A tryptophan, set in a helix just ahead of a charged loop, is the most distinctive residue of this site on the DUF5615 domain-containing protein from Leptonema illini. The binder was an antibody Fv, numbered sequentially along each chain. Every structure and binding outcome here came from prediction, and nothing was measured.

Target sequence: MKLLLDSCIGRSAVHYLRSKGLEVVWAVEWGRDPGDKEMLRYAFENDAVLVTLDKDFGELAIVYGVLHAGIIRLTGIKSSEQGPFCKRILEKHPVDLKNRAIITASPDRIRIRLPED

Starting Fv: VH: QVQLVQSGAEVKKPGESLKISCKGSGYTVTSQSFGWVRQKPGKGLEWVGIISASNSQKRYSPSFQGLVTFSADKSSSTAYLQWSSLQASDTAIYYCARRSPPPFQSDLDVWGQGTTVTVSS VL: QSVLTQPPSASGTPGQRVTISCSGGSSEIADEDVNWYQQLPATAPKLLIYNNNERPSGVSDRFSGSKSGTSASLAISGLQSVDEADYFCAAYLFLTNQVLFGGGTKLTVL

Computed backbone of the complex, before any changes:
């Protein structure tokens, strides 16, 4: 499974996920921020699950119908725990993500939204 | 040096099948998308669609849905455009173009030389 | 039925400044980035302007792009005979992952 990590996701999460054999693309390594639209376009075209802290990606997907390949939004999770938490979501919900789910995760709960269309 | 090299010109009859190619070189093609653009004689540019070479995901223009098929071979960095049954109205030059990789998300920054397809009885 | 409208032709004399317009709607131009392509006779198109007003490496600063509301413009200053070509505007329709091309403008250098 290929991941696209937005620039707000920390280096420790990138290192952790790569060490577990996942293909990780990290926007920081691009050298400039391409913006939300281009992040979602890349994610869709490359079949990459987008990992972010920012609710704006989910809004683009839900309200405006923007195509994507699944979104994980982490909230309230320390940078050192973002990698392990993301990996647990990938292990527990691979079918939902393949079906373009938007998963919002905090330490206390996980919320899964599937595309209604 | 980034290049897209397309297969040579084709002369066909209506009803025949055809597969043309576009080979990329000079960059990492594992995340490249190949766009296809049609130009009929004396006419403008028409978007045909796009294929990702990394996972073969495709997006056809609505005008071309069901009329053509995209495929890609990741190991040879080659994209293909196919017709199962050509018609005279398919006579055109077909360009491939790449989408610029991040961070320069400019669209269609490198173009192939074009493949001329002539369909006549 | 999204359409980008360009004048079918434009002309100028060497040294003049010429502009080529591209009009659409909010979903095609106001909300999206506009590219411009140059097609010299019997050649493949070449990216001239991207992101409304940015030039790729190797494109002369005589070429400039701008966008206002639902209209985009390509300007060519210091017109030269080698600028005689077809010019196409294009927009990436973000919501549908489609490229939309204008009809093209044939520029003649008199």
């Amino acid at each position: 499974m290929k991941l696209l990590l937005d620039s707000c996701i920390g280096r420790s999460a990138v290192h952790y996920l790569r060490s577990k054999g996942l293909e990780v693309v990290w926007a920081v390594e691009w050298g400039r921020d391409p913006g939300d639209k281009e992040m979602l376009r890349y994610a869709f075209e490359n079949d990459a699950v987008l990992v972010t802290l920012d609710k704006d990606f989910g809004e683009l997907a839900i309200v405006y119908g923007v195509l994507h390949a699944g979104i994980i939004r982490l909230t309230g999770i320390k940078s050192s725990e973002q990698g392990p938490f993301c990996k647990r979501i990938l292990e527990k919900h691979p079918v939902d993500l393949k079906n373009r789910a938007i998963i919002t995760a905090s330490p206390d709960r996980i919320r899964i939204r599937l595309p209604e269309d | 040096q980034v290049q897209l090299v397309q297969s040579g010109a084709e002369v066909k009859k209506p009803g025949e099948s055809l597969k043309i190619s576009c080979k990329g070189s000079g960059y990492t093609v594992t995340s490249q998308s190949f766009g296809w653009v049609r130009q009929k004689p004396g006419k403008g540019l028409e978007w045909v669609g796009i294929i990702s070479a990394s996972n073969s995901q495709k997006r056809y223009s609505p005008s071309f849905q069901g009329l053509v098929t995209f495929s890609a071979d990741k190991s040879s960095s080659t994209a293909y455009l196919q017709w199962s049954s050509l018609q005279a109205s398919d006579t055109a030059i077909y360009y491939c173009a790449r989408r610029s990789p991040p961070p320069f998300q400019s669209d269609l920054d490198v173009w192939g030389q074009g493949t001329t397809v002539t369909v006549s009885s | 039925q999204s359409v980008l409208t360009q004048p079918p032709s434009a002309s100028g004399t060497p040294g003049q400044r010429v502009t080529i317009s591209c009009s659409g709607g909010s979903s095609e131009i106001a909300d999206e980035d506009v590219n411009w392509y140059q097609q010299l006779p019997a050649t493949a198109p070449k990216l001239l302007i991207y992101n409304n007003n940015e030039r790729p490496s190797g494109v002369s600063d005589r070429f400039s792009g701008s966008k206002s509301g639902t209209s985009a413009s390509l300007a060519i200053s210091g017109l030269q005979s080698v600028d005689e070509a077809d010019y196409f505007c294009a927009a990436y329709l973000f919501l549908t992952n489609q490229v939309l091309f204008g009809g093209g403008t044939k520029l003649t250098v008199l």

The starting design, which the model could not place confidently on the target, served as the first baseline. Trial 1 paired heavy-chain R99D, a charge reversal in CDR-H3, with light-chain N97G in CDR-L3. Neither original residue had a known partner. Computed binding went down, and the placement remained too uncertain to say why.

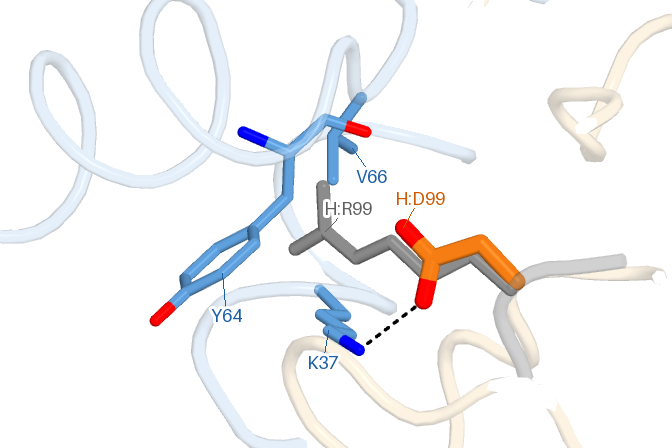
Heavy-chain R99D near target K37, Y64 and V66, with the old binder overlaid on the new pose (old side chain gray, new orange, target blue). Dashes in these pictures mark polar contacts in a single prediction; the text goes by what most predictions agree on, which may be fewer bonds.

Trial 2 tried heavy-chain S31H in CDR-H1 and P103E in CDR-H3, again with no contacts to go on. The calculation disfavored the pair. Adding an imidazole and an acid left the binding mode unresolved.

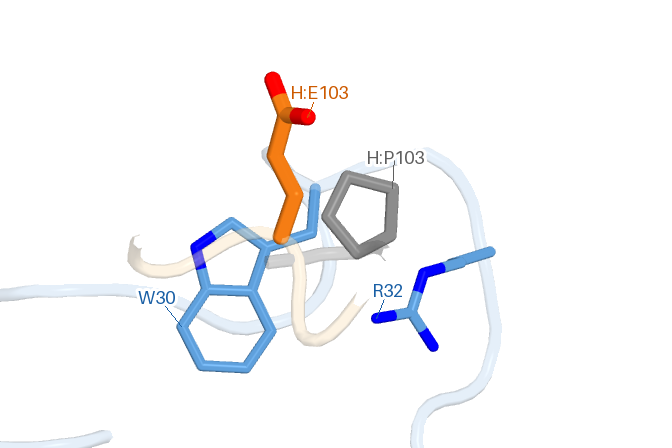
Heavy-chain P103E with target W30 and R32.

Trial 3 combined heavy-chain R99E and P103L, replacing two CDR-H3 residues of unknown role. This was predicted to be deleterious, and no dependable pose emerged to explain it.

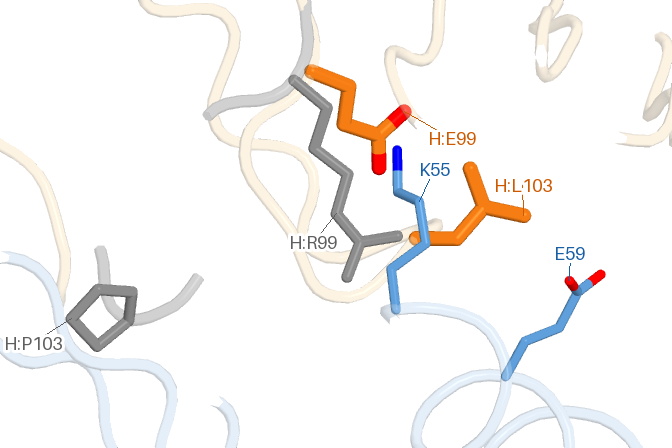
Heavy-chain R99E and P103L with target K55 and E59, the old binder overlaid on the new pose.

Trial 4 put larger side chains at two still unplaced positions, with heavy-chain S31R and P103Y. By the model, the result was less likely to bind. Its contacts could not be read reliably either.

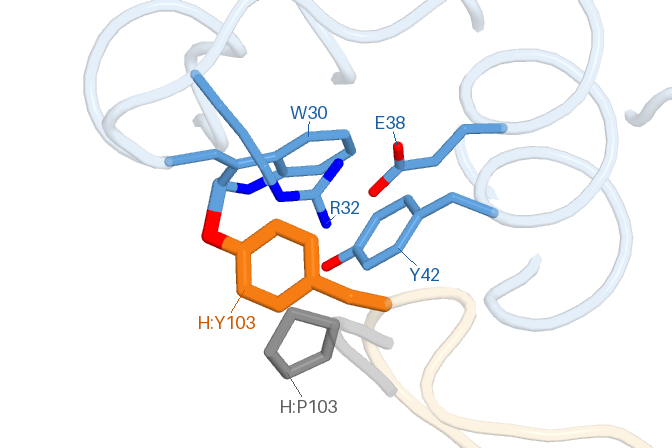
Heavy-chain P103Y with target W30, R32, E38 and Y42, the old binder overlaid on the new pose.

Trial 5 made heavy-chain S33D in CDR-H1 and light-chain Y92Q in CDR-L3, neither at an established contact. The edits were expected to hurt. With the pose still unsettled, the starting design remained the baseline.

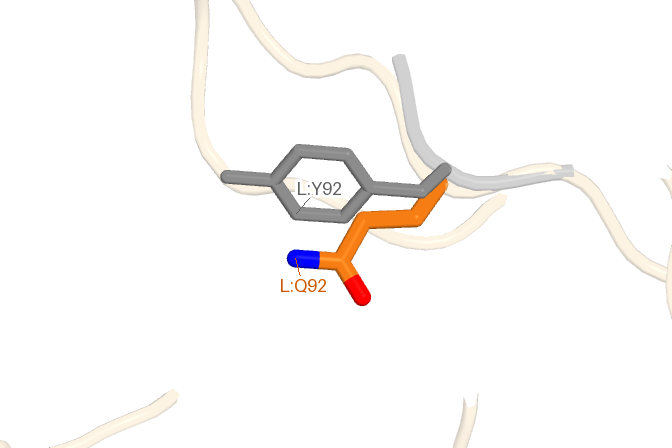
Light-chain Y92Q, the old binder overlaid on the new pose, with no target residue near enough to draw.

Trial 6 brought heavy-chain P101N in CDR-H3 together with light-chain L95F in CDR-L3, where the old partners were likewise unknown. Computed binding went up sharply, and both edits entered the baseline. The Fv now had a confident pose, with light-chain F95 against target L60, Y64 and V66, a hydrophobic patch that plausibly suited a broad aromatic ring. Heavy-chain N101 made no consistent contact, but losing the proline may have let its loop rearrange, so neither edit could take sole credit.

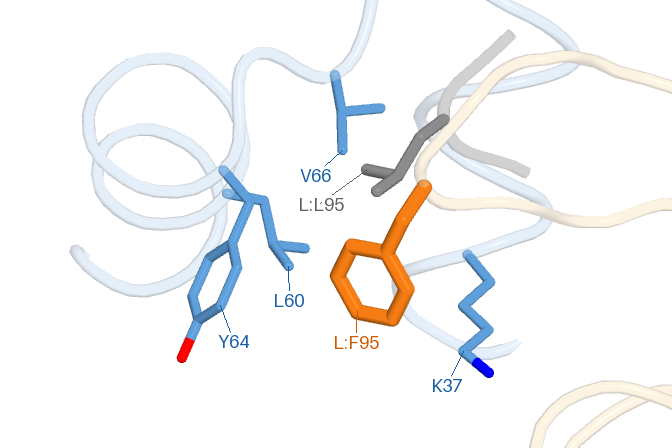
Light-chain L95F with target K37, L60, Y64 and V66.

Trial 7 made light-chain Y92S and F95L. Y92 had rested on target R41, and F95 on the hydrophobic patch. The calculation strongly disfavored the combination, and the pose became uncertain again. Losing aromatic packing was a likely cause, though the two edits could not be separated.

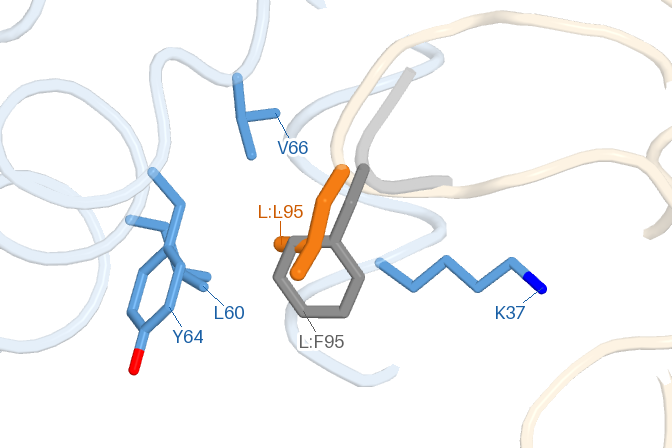
Light-chain F95L with target K37, L60, Y64 and V66.

Trial 8 introduced heavy-chain R99W and F104W. R99 had formed salt bridges with target E38 and E45 while lying against the like-charged R41, and F104 had packed against target W30, R32 and P34. The design was far less likely to bind, by the model, and lost its defined pose. The missing charge, crowding by the bulky indoles, or both could have been responsible.

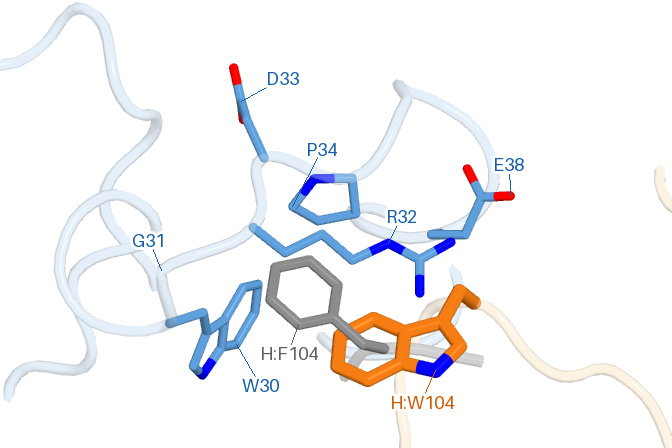
Heavy-chain F104W with target W30, G31, R32, D33, P34 and E38.

Trial 9 was heavy-chain R59I alone, in CDR-H2. The arginine had hydrogen-bonded to the backbone of target G65 and leaned on L67. The edit was predicted to be highly deleterious, leaving no reliable pose. Isoleucine is shorter and has no side-chain donor, so hydrophobicity apparently could not replace the arginine's reach and hydrogen bond.

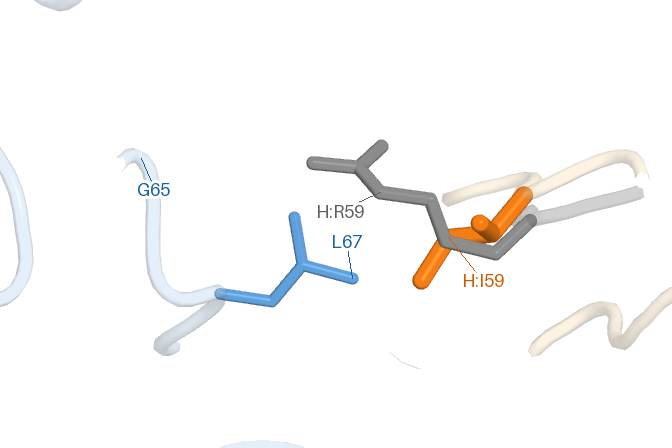
Heavy-chain R59I with target G65 and L67.

Trial 10 tested heavy-chain R99K, keeping the positive charge that had engaged target E38 and E45 beside R41. Computed binding went down. Lysine retained the E45 salt bridge but lost E38 and the packing on R41, and a backbone hydrogen bond from light-chain D31 to target K37 also disappeared. Arginine's broad guanidinium probably spanned this spot better than a single amine, consistent with the earlier acid and tryptophan variants, although those carried other edits.

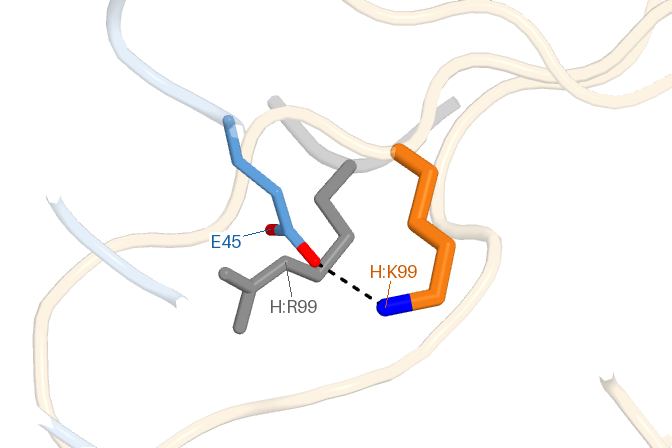
Heavy-chain R99K with target E45, the old binder overlaid on the new pose.

Trial 11 joined heavy-chain Q57E in CDR-H2 with light-chain F95Y. Q57 had packed against target F44 and R100, hydrogen-bonding to R100 and the H68 backbone, while F95 had covered L60, Y64 and V66. The pair was expected to hurt badly, and the model could no longer place the Fv. Glutamate might have paired with target R100, but it lacks glutamine's donor, and the tyrosine hydroxyl may have fitted poorly in the hydrophobic patch. Either could explain the loss.

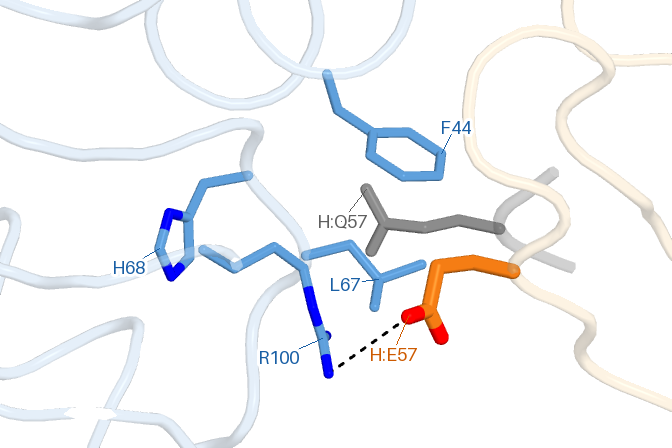
Heavy-chain Q57E with target F44, L67, H68 and R100.

Trial 12 changed only the tyrosine resting on target R41, with light-chain Y92L. Computed binding fell steeply, and confidence in the pose went with it. An aromatic face can stack against arginine and help shape its own loop, and leucine, like the earlier serine and glutamine, may have been unable to substitute. This also meant that trial 7 had not proved the importance of light-chain F95.

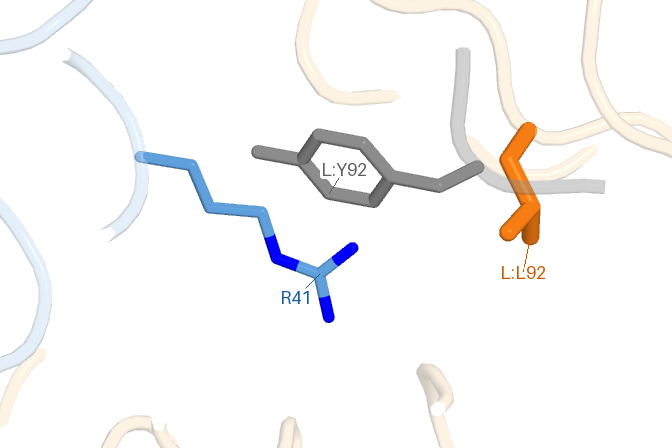
Light-chain Y92L with target R41.

Trial 13 made heavy-chain S52K in CDR-H2, where serine had touched target F44. The calculation favored it, and it joined the baseline. Lysine kept that packing, formed a salt bridge with target D47 and hydrogen-bonded to the backbones of F44 and E45. Exposed carbonyls at the end of a helix, next to an acid, are a natural home for an amine. That seemed to outweigh the loss of contacts from heavy-chain S54 and N55 to target D47, and from heavy-chain Q57 to the target H68 backbone. Heavy-chain N101 also settled against target E45.

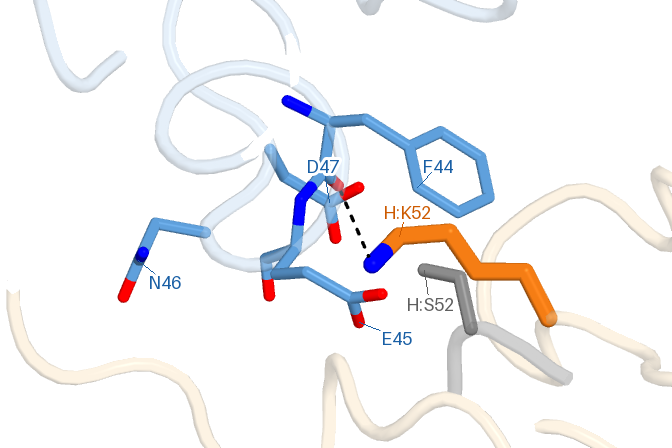
Heavy-chain S52K with target F44, E45, N46 and D47.

Trial 14 was light-chain N97I, at a residue that had packed against target L67. It was predicted to be deleterious and was dropped. Isoleucine still touched L67, heavy-chain Q57 gained a hydrogen bond to target R100, and heavy-chain R99 no longer sat close to target R41. These contacts did not explain the decline.

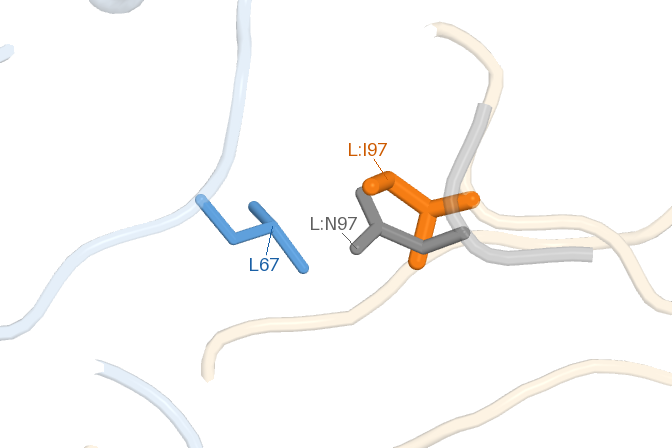
Light-chain N97I with target L67.

Trial 15 combined heavy-chain S31Y and S33T. S31 had only grazed target E45 and D47, while S33 had hydrogen-bonded to E45. By the model, this design was more likely to bind, and both edits were kept. Y31 lay across target E45, N46 and D47, and T33 preserved the hydrogen bond. Heavy-chain I50 now met target F44, and heavy-chain N101 traded packing on target E45 and N46 for a hydrogen bond to the E45 backbone. Fuller coverage of the helix end probably helped, though neither edit was tested alone.

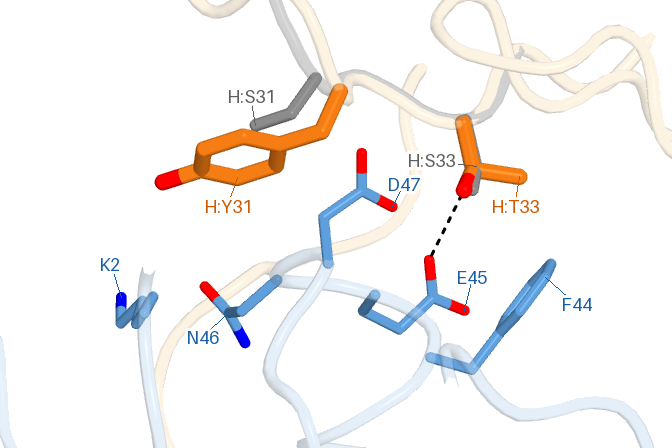
Heavy-chain S31Y and S33T with target K2, F44, E45, N46 and D47.

That design was the best overall, with a confident interface and far better predicted binding than the start. It carried heavy-chain S31Y, S33T, S52K and P101N, plus light-chain L95F.

Final Fv: VH: QVQLVQSGAEVKKPGESLKISCKGSGYTVTYQTFGWVRQKPGKGLEWVGIIKASNSQKRYSPSFQGLVTFSADKSSSTAYLQWSSLQASDTAIYYCARRSNPPFQSDLDVWGQGTTVTVSS VL: QSVLTQPPSASGTPGQRVTISCSGGSSEIADEDVNWYQQLPATAPKLLIYNNNERPSGVSDRFSGSKSGTSASLAISGLQSVDEADYFCAAYLFFTNQVLFGGGTKLTVL

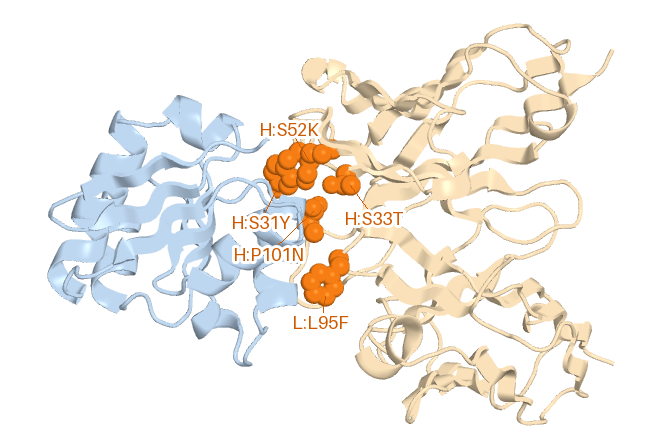
The final complex, target pale blue and binder pale orange, with side chains that differ from the start as orange spheres.

For this target, the predictions favored positive charge toward the acidic helix end, with heavy-chain R99 at target E45 and heavy-chain K52 at target D47 and the nearby backbone. A tyrosine at heavy-chain 31 and a small hydroxyl residue at 33 complemented them. They also favored the long donor of heavy-chain R59 at target G65, and keeping light-chain Y92, although its R41 contact was absent from the final interface.

The best models placed light-chain F95 on target L60, Y64 and V66, and heavy-chain P103 and F104 against target W30, though none of these was isolated by a single edit. The CDR-H3 backbone hydrogen-bonded to target R41, while light-chain E32 and E54 paired with target K37 and R32, respectively.

The predictions argued against aliphatic replacements at heavy-chain 59 and light-chain 92 or 97, and against even lysine at heavy-chain 99. On the weaker evidence of paired edits, they also discouraged tryptophan at heavy-chain 99 or 104, glutamate at heavy-chain 57, and leucine or tyrosine at light-chain 95.